Designing a minibinder for a Sulfurimonas cytochrome c

The surface this binder covers on cytochrome c from Sulfurimonas is built from helices and their neighboring loops. It mixes aromatic rings and leucines with polar side chains, among them several lysines and arginines. The binder is a helical miniprotein of 85 residues.

Target sequence: MKKIILISVLLTISSSAYAKKIHYFSGQKEYLQQCRVCHGGSSVFVVNYTMKQWEDFMVNNGKDIGLRHINSNQYKAIQAEKKLKPYFETERYQKRLPYMNVFLKRFAKDSTNSPLKK

Starting binder: NELKPEDYSVAMGQMAMAESDEEYKESMIYFQEELSENPKLKPKKEEIKKYMDERYEYLKNKSKEEKRKYVREHPKEFDIEQFLQ

Folding the sequences together gives this model.
Amino acid sequence: MKKIILISVLLTISSSAYAKKIHYFSGQKEYLQQCRVCHGGSSVFVVNYTMKQWEDFMVNNGKDIGLRHINSNQYKAIQAEKKLKPYFETERYQKRLPYMNVFLKRFAKDSTNSPLKK
Amino acid sequence: NELKPEDYSVAMGQMAMAESDEEYKESMIYFQEELSENPKLKPKKEEIKKYMDERYEYLKNKSKEEKRKYVREHPKEFDIEQFLQ
């Protein structure tokens, strides 16, 4: 019998003991890179919605809101005018969603961390 | 993808309201990386860090609501423009 089973058990034990922490800044940078061009700054747009509203917008792992952008004539027009790269059908969008969700809820209207509006 | 002045000021306010030394230190790491990418702010990274360390220490034992009130009432203390002139 091979010792592969023992290695798998050790890896499982060490990885399950610690929860991952997500700092909001990574999600903020993604928002500023991908969303600001249309929606404006993070302290202007994100603060207009509650944490619950952001959760509802991002249902189905952000696929619903992603499809709304892809199928929107307004989005298509701005994307063409500003020559923006596709985003919502990319692997990057899906990989960055956990980080963006932390940021969006942190900056939400009812968050204790909500930034001050200008 | 370049941060604007207001983005740095938002980060200063966020760091002032940090709920733990761990959160503050982690936020400062990201903030310092962004300062390094701005030619006008890069020479001032240590000055800005010392300033924010002092602001954080002053505020850290206040409640979250008291921190928010202070930042709201003292916007110039958390404005990156104080370092751009």

Every structure and binding outcome here is computed, not measured. Each step makes a change or two in the incumbent, the best design so far, and is compared with it.

1. Q: Binder Gln14 rests against target Tyr24 and Phe107 and hydrogen bonds to Arg106 and the Asn113 backbone. What does Gln14Leu do? A: It is predicted to diminish binding sharply, and no reliable binding position emerges. Leucine cannot make the amide's hydrogen bonds, which may explain the loss.

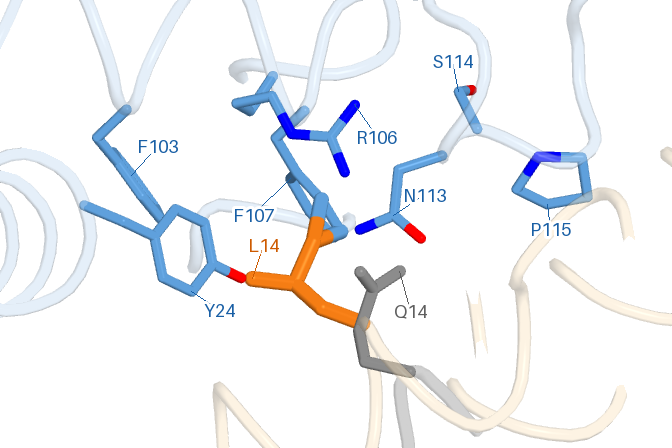
Gln14Leu, with the old side chain in gray, the new one in orange, and target residues including Tyr24, Arg106, Phe107 and Asn113 in blue. Only one of the repeated predictions is pictured each time, with dashes for its possible hydrogen bonds; the text goes by what most predictions agree on, which may be fewer bonds.

2. Q: In the binder's fourth helix, Arg68 hydrogen bonds to the backbone of target Thr112 and Ser114. How does Arg68Lys fare? A: It ranks worse. Lysine lies against target Leu116 without those bonds, while binder Ala11 picks up target Phe25. The charge is unchanged, so arginine's branched, hydrogen-bonding tip is probably what suits this loop.

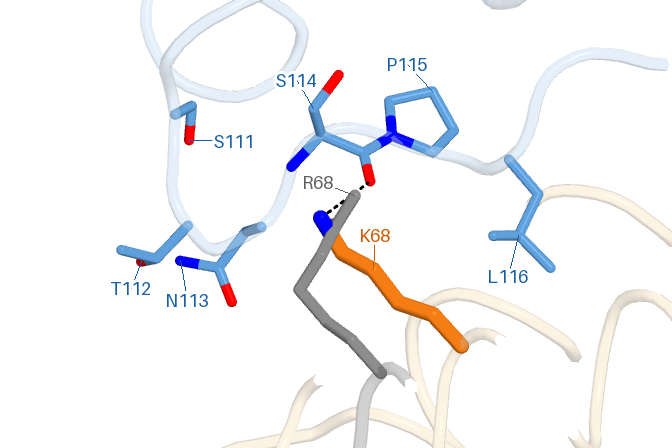
Arg68Lys beside target Thr112, Ser114 and Leu116.

3. Q: On the binder's second helix, Glu23 forms a salt bridge with target Arg106, and Glu26 touches target His23. What follows from Glu23His with Glu26Ala? A: Predicted binding is much weaker, and the binder's placement becomes uncertain. Removing two acids beside a basic surface is a plausible cause, though their effects cannot be separated.

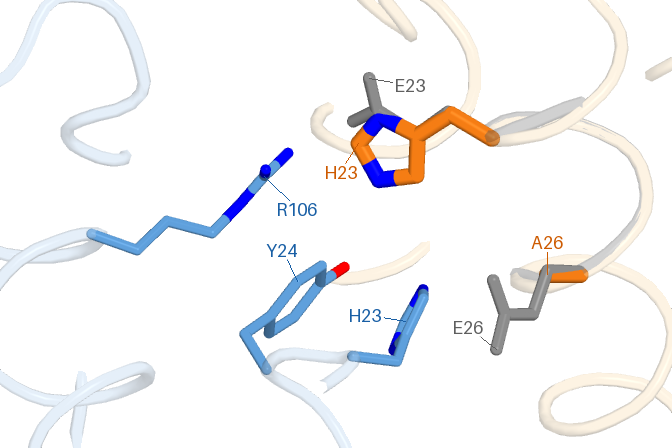
Glu23His and Glu26Ala, overlaid on the earlier pose, with target His23, Tyr24 and Arg106.

4. Q: Binder Asn1 grazes target Gln33, and binder Ser27 hydrogen bonds to target His23. What about Asn1Ser plus Ser27Met? A: The pair ranks far worse, with no dependable model of the complex. A bulky, nonpolar methionine may fit poorly beside His23, but this step does not isolate it.

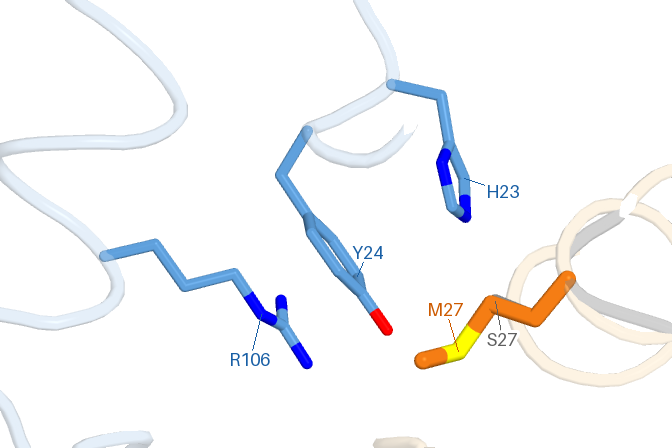
Ser27Met, overlaid on the earlier pose, with target His23, Tyr24 and Arg106.

5. Q: Tyr30, on the binder's second helix, leans on target His23 and Phe25. How does Tyr30Phe compare? A: The variant is predicted to bind far more weakly and cannot be placed with confidence. Only a hydroxyl is removed, suggesting that a polar tip matters here, although the starting contacts do not show why.

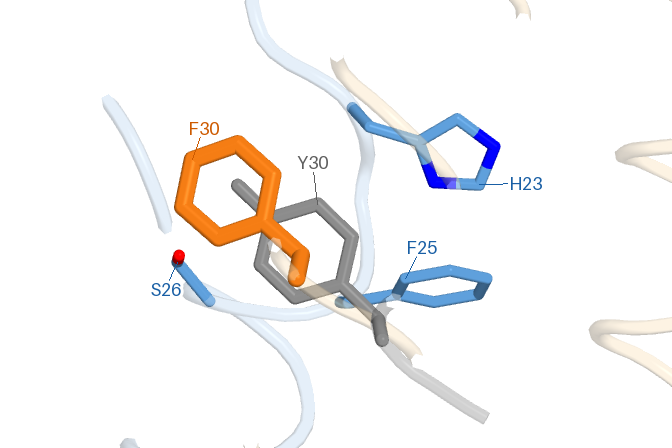
Tyr30Phe with target His23, Phe25 and Ser26.

6. Q: What happens when binder Ser27, the hydrogen-bond partner of target His23, undergoes Ser27Asp? A: Predicted binding is stronger, and this design becomes the incumbent. Aspartate keeps the bond to His23. Its carboxylate may be a better acceptor, and its charge probably suits the basic surroundings.

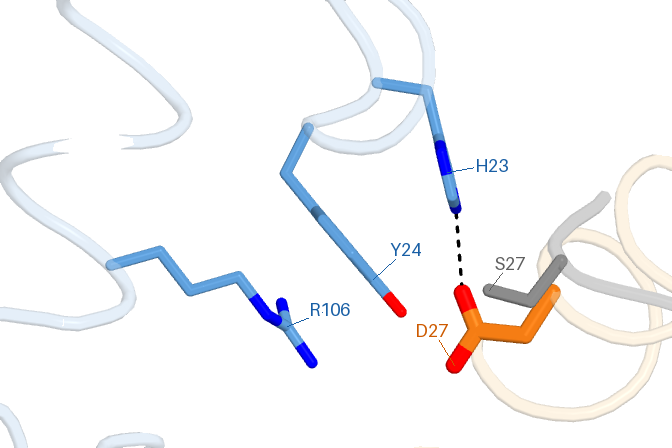
Ser27Asp with target His23, Tyr24 and Arg106.

7. Q: Val10, on the binder's first helix, sits against target Phe107. What is the effect of Val10Glu? A: It ranks much worse. Glutamate still reaches Phe107, but binder Lys64 loses its packing against target Asn113. Holding a charge against a nonpolar ring likely costs favorable interactions with water.

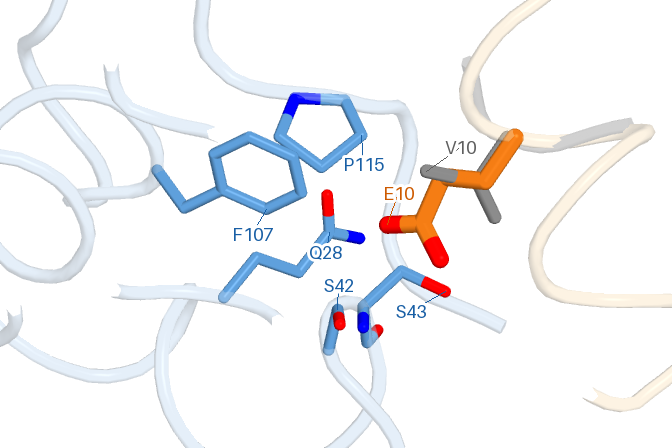
Val10Glu with target Gln28, Phe107 and Pro115.

8. Q: Binder Glu81 lies in a loop and has no lasting contact with the target. What does Glu81Lys do? A: It is predicted to diminish binding greatly. Lysine finds no steady partner either, yet the binder shifts. Local contacts do not explain this; added positive charge may be unfavorable near a lysine-rich target.

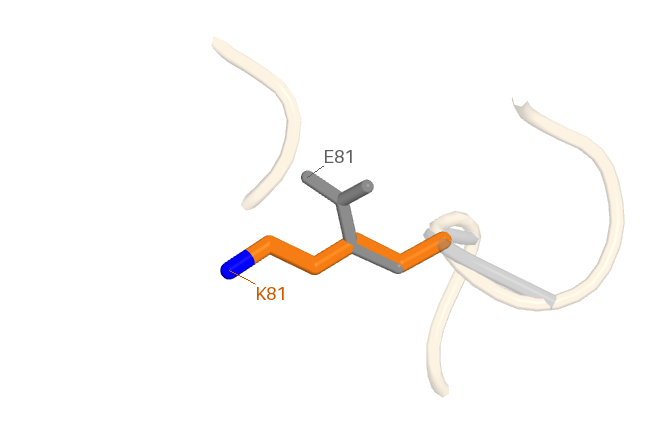
Glu81Lys, with the old binder overlaid on the new pose and no target residue near enough to draw.

9. Q: Binder Glu34 touches target Phe25 and forms a salt bridge with Lys29, while binder Arg72 rests on target Leu116. How do Glu34Lys and Arg72Met fare together? A: They rank far worse, leaving no trustworthy binding arrangement. The new lysine may repel Lys29, though losing the arginine could also contribute.

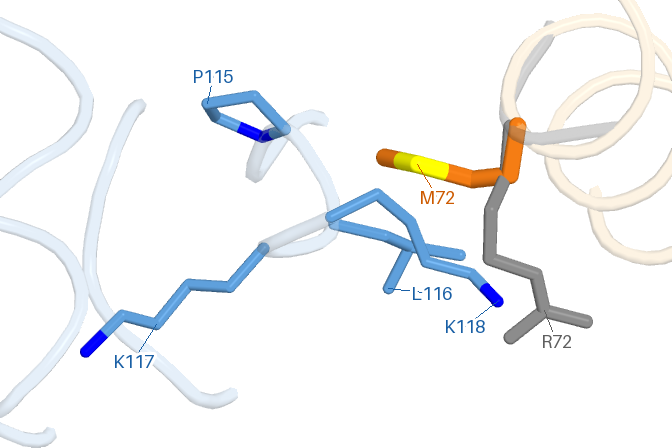
Arg72Met, overlaid on the earlier pose, with target Pro115, Leu116, Lys117 and Lys118.

10. Q: At the binder's tip, Asn1 only brushes target Leu32 and Gln33. What does Asn1Ser do alone? A: Predicted binding is essentially unchanged, and the incumbent stays. Serine makes no persistent contact. This points to Ser27Met as the likelier cause of the loss in step 4.

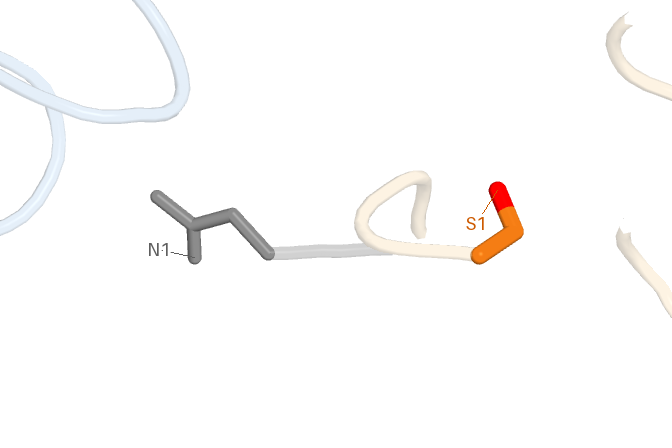
Asn1Ser, with the old binder overlaid on the new pose and no target residue within drawing range.

11. Q: Binder Ala11 and Glu34 both touch target Phe25, and Glu34 also pairs with target Lys29. What comes of Ala11Phe with Glu34Ile? A: Together they are predicted to boost binding, and both are carried forward. Phe11 meets target Phe25 and Gln28, while Ile34 lies against Phe25 and Lys29 without the salt bridge. The binder shifts, bringing its Leu3 onto target Lys29 and Leu32 and taking its Val10 off Phe107. Binder Gln14 gives up target Tyr24 and Arg106 and gains a hydrogen bond to Gln28. Fuller nonpolar cover around Phe25 may be the benefit, but neither change can be credited alone.

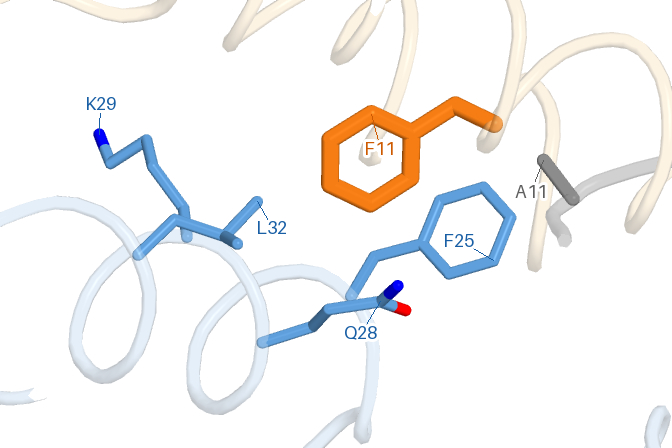
Ala11Phe with target Phe25, Gln28, Lys29 and Leu32.

12. Q: Binder Tyr30 now contacts target Lys20, His23 and Phe25 and hydrogen bonds to the Lys21 backbone. How does Tyr30Glu compare? A: It ranks better and joins the incumbent. Glutamate retains only the His23 and Phe25 contacts, so the gain may come from longer-range attraction to the nearby lysines. Alongside step 5, made in an earlier design, this suggests that polarity matters more here than a ring.

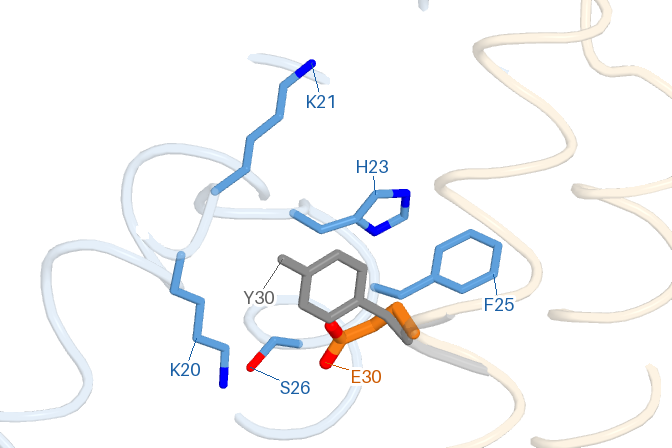
Tyr30Glu with target Lys20, Lys21, His23 and Phe25.

13. Q: Asp7, on the binder's first helix, touches target Leu32 and forms a salt bridge with Arg36. What does Asp7His do? A: The variant is predicted to bind more weakly. Histidine touches both residues but lacks the salt bridge. Binder Leu3 and Phe11 gain contacts with target Gln33 and Leu32, respectively. Meanwhile binder Gln14 leaves target Phe25, and binder Arg68 loses its bond to the Pro115 backbone and its packing against Lys117. The added packing apparently cannot repay these losses.

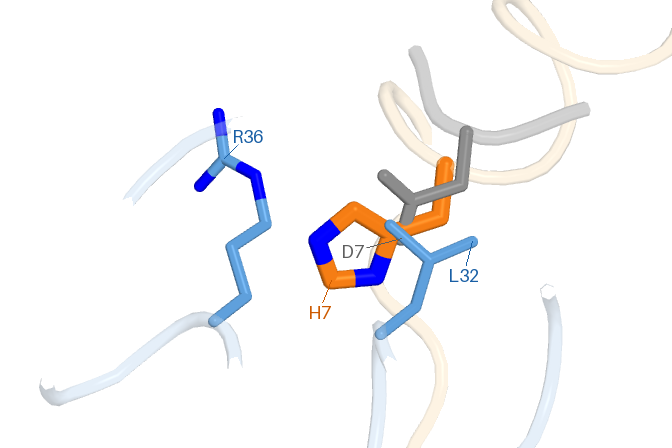
Asp7His with target Leu32 and Arg36.

14. Q: Binder Gln14 now sits against target Phe25 and Pro115 and hydrogen bonds to Gln28. What about Gln14Met? A: It ranks worse. Methionine nestles among target Tyr24, Phe25, Phe107 and Pro115, but the hydrogen bond is gone. As with leucine, nonpolar contact seems a poor substitute for the amide.

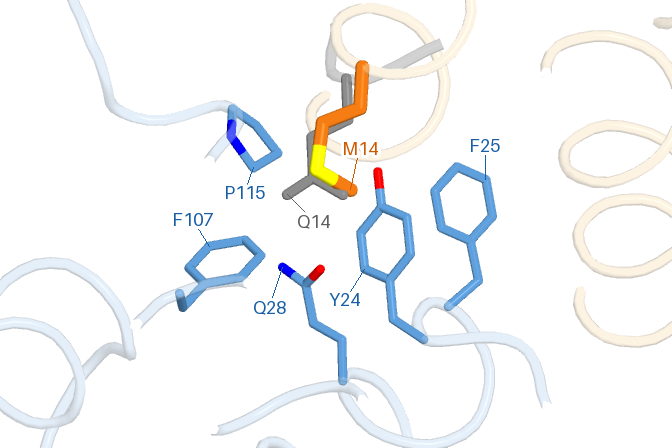
Gln14Met with target Tyr24, Phe25, Gln28, Phe107 and Pro115.

15. Q: Binder Ile34 spans target Phe25 and Lys29. What is the effect of Ile34Val? A: Predicted binding is far weaker. Valine reaches only Lys29, and binder Gln14 also loses touch with Phe25. Being one carbon shorter, valine probably leaves that ring less well covered.

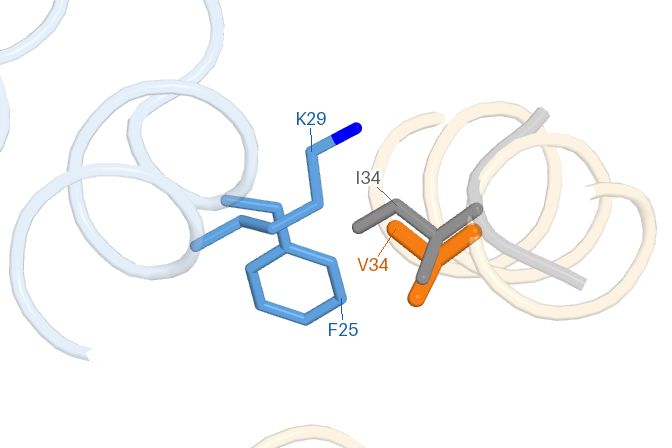
Ile34Val with target Phe25 and Lys29.

16. Q: Binder Glu23 still forms its salt bridge with target Arg106. How does Glu23Leu fare? A: It is predicted to diminish binding substantially. Leucine has no stable target contact, and binder Arg68 loses its bond to the target's Pro115 backbone. The salt bridge appears to be an anchor, consistent with step 3.

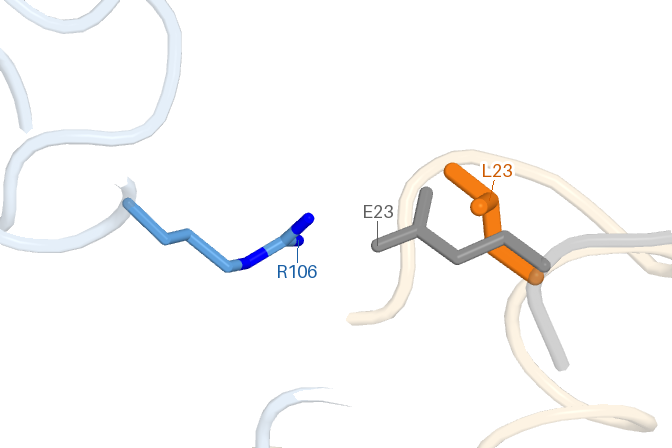
Glu23Leu with target Arg106.

17. Q: With binder Ile34 resting on target Phe25 and Lys29, what does Ile34Met do? A: It ranks worse. Methionine keeps both partners, and binder Phe11 gains target Leu32, so the contacts alone do not explain the result. Isoleucine may offer reach that valine lacks while being less flexible than methionine.

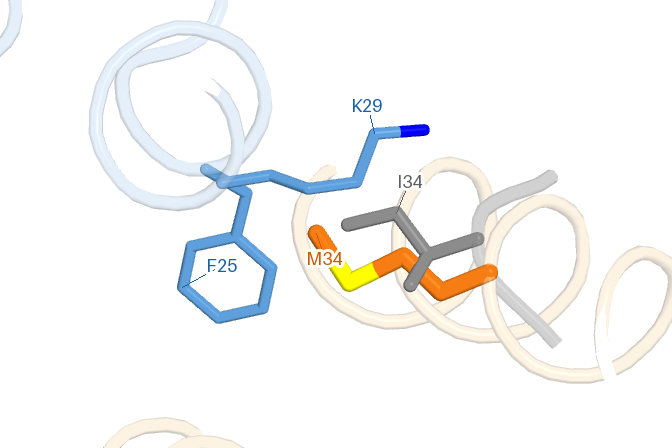
Ile34Met with target Phe25 and Lys29.

18. Q: Binder Asp7 touches target Leu32 and pairs with Arg36, while Glu37, on the binder's second helix, pairs with target Lys29. What follows from Asp7His plus Glu37Gln? A: The design is predicted to bind much more weakly. It docks differently, with His7 against target Phe107 and Pro115 and Gln37 hydrogen bonded to target Ser43. Removing two salt bridges may release the binder from its orientation, though Glu37Gln is not tested alone.

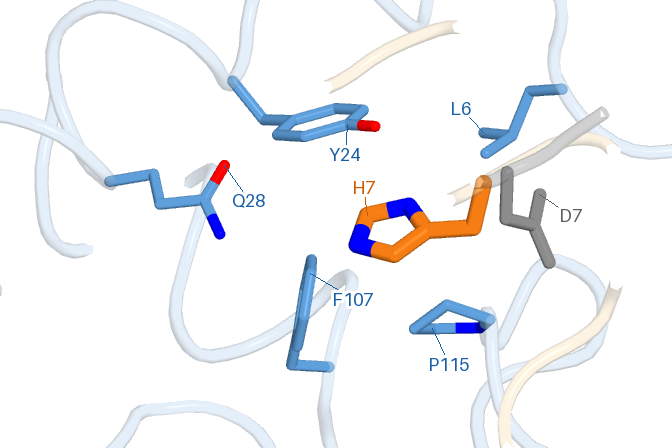
Asp7His, with the old binder overlaid on the new pose, near target Tyr24, Gln28, Phe107 and Pro115.

The best design overall comes from step 12. It carries Ala11Phe, Ser27Asp, Tyr30Glu and Glu34Ile, ranks far better than the start, and has a confidently predicted interface.

Final binder: NELKPEDYSVFMGQMAMAESDEEYKEDMIEFQEILSENPKLKPKKEEIKKYMDERYEYLKNKSKEEKRKYVREHPKEFDIEQFLQ

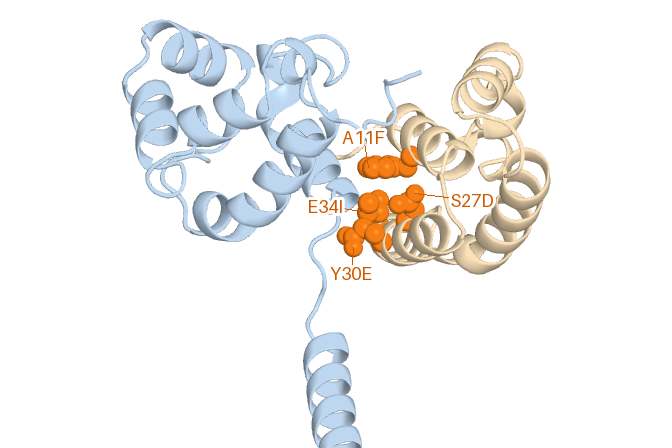
The final complex, with the target in pale blue, the binder in pale orange, and side chains that differ from the start as orange spheres.

The predictions favor a binder that surrounds target Phe25 with well-fitted nonpolar side chains, here Phe11, Met15, Phe31 and Ile34. At binder position 34, isoleucine is preferred to both valine and methionine. Beside this patch, they favor hydrogen bonding from binder Gln14 to target Gln28, and from binder Arg68 to the target backbone at Pro115 and Lys117.

Around that center, the predictions favor acids. Binder Asp7, Glu23 and Glu37 pair with target Arg36, Arg106 and Lys29, respectively, and binder Glu26 and Glu33 pair with target Lys21 and Lys20. Binder Asp27 and Glu30 both meet target His23.

The predictions argue against breaking the salt bridges to the two target arginines, making binder positions 14 or 30 nonpolar, and probably doing the same at 27. They also disfavor swapping binder acids for lysine, even away from the interface. Negative charge still needs the right setting: it is predicted to help at binder positions 27 and 30, but to diminish binding at position 10, against the ring of target Phe107.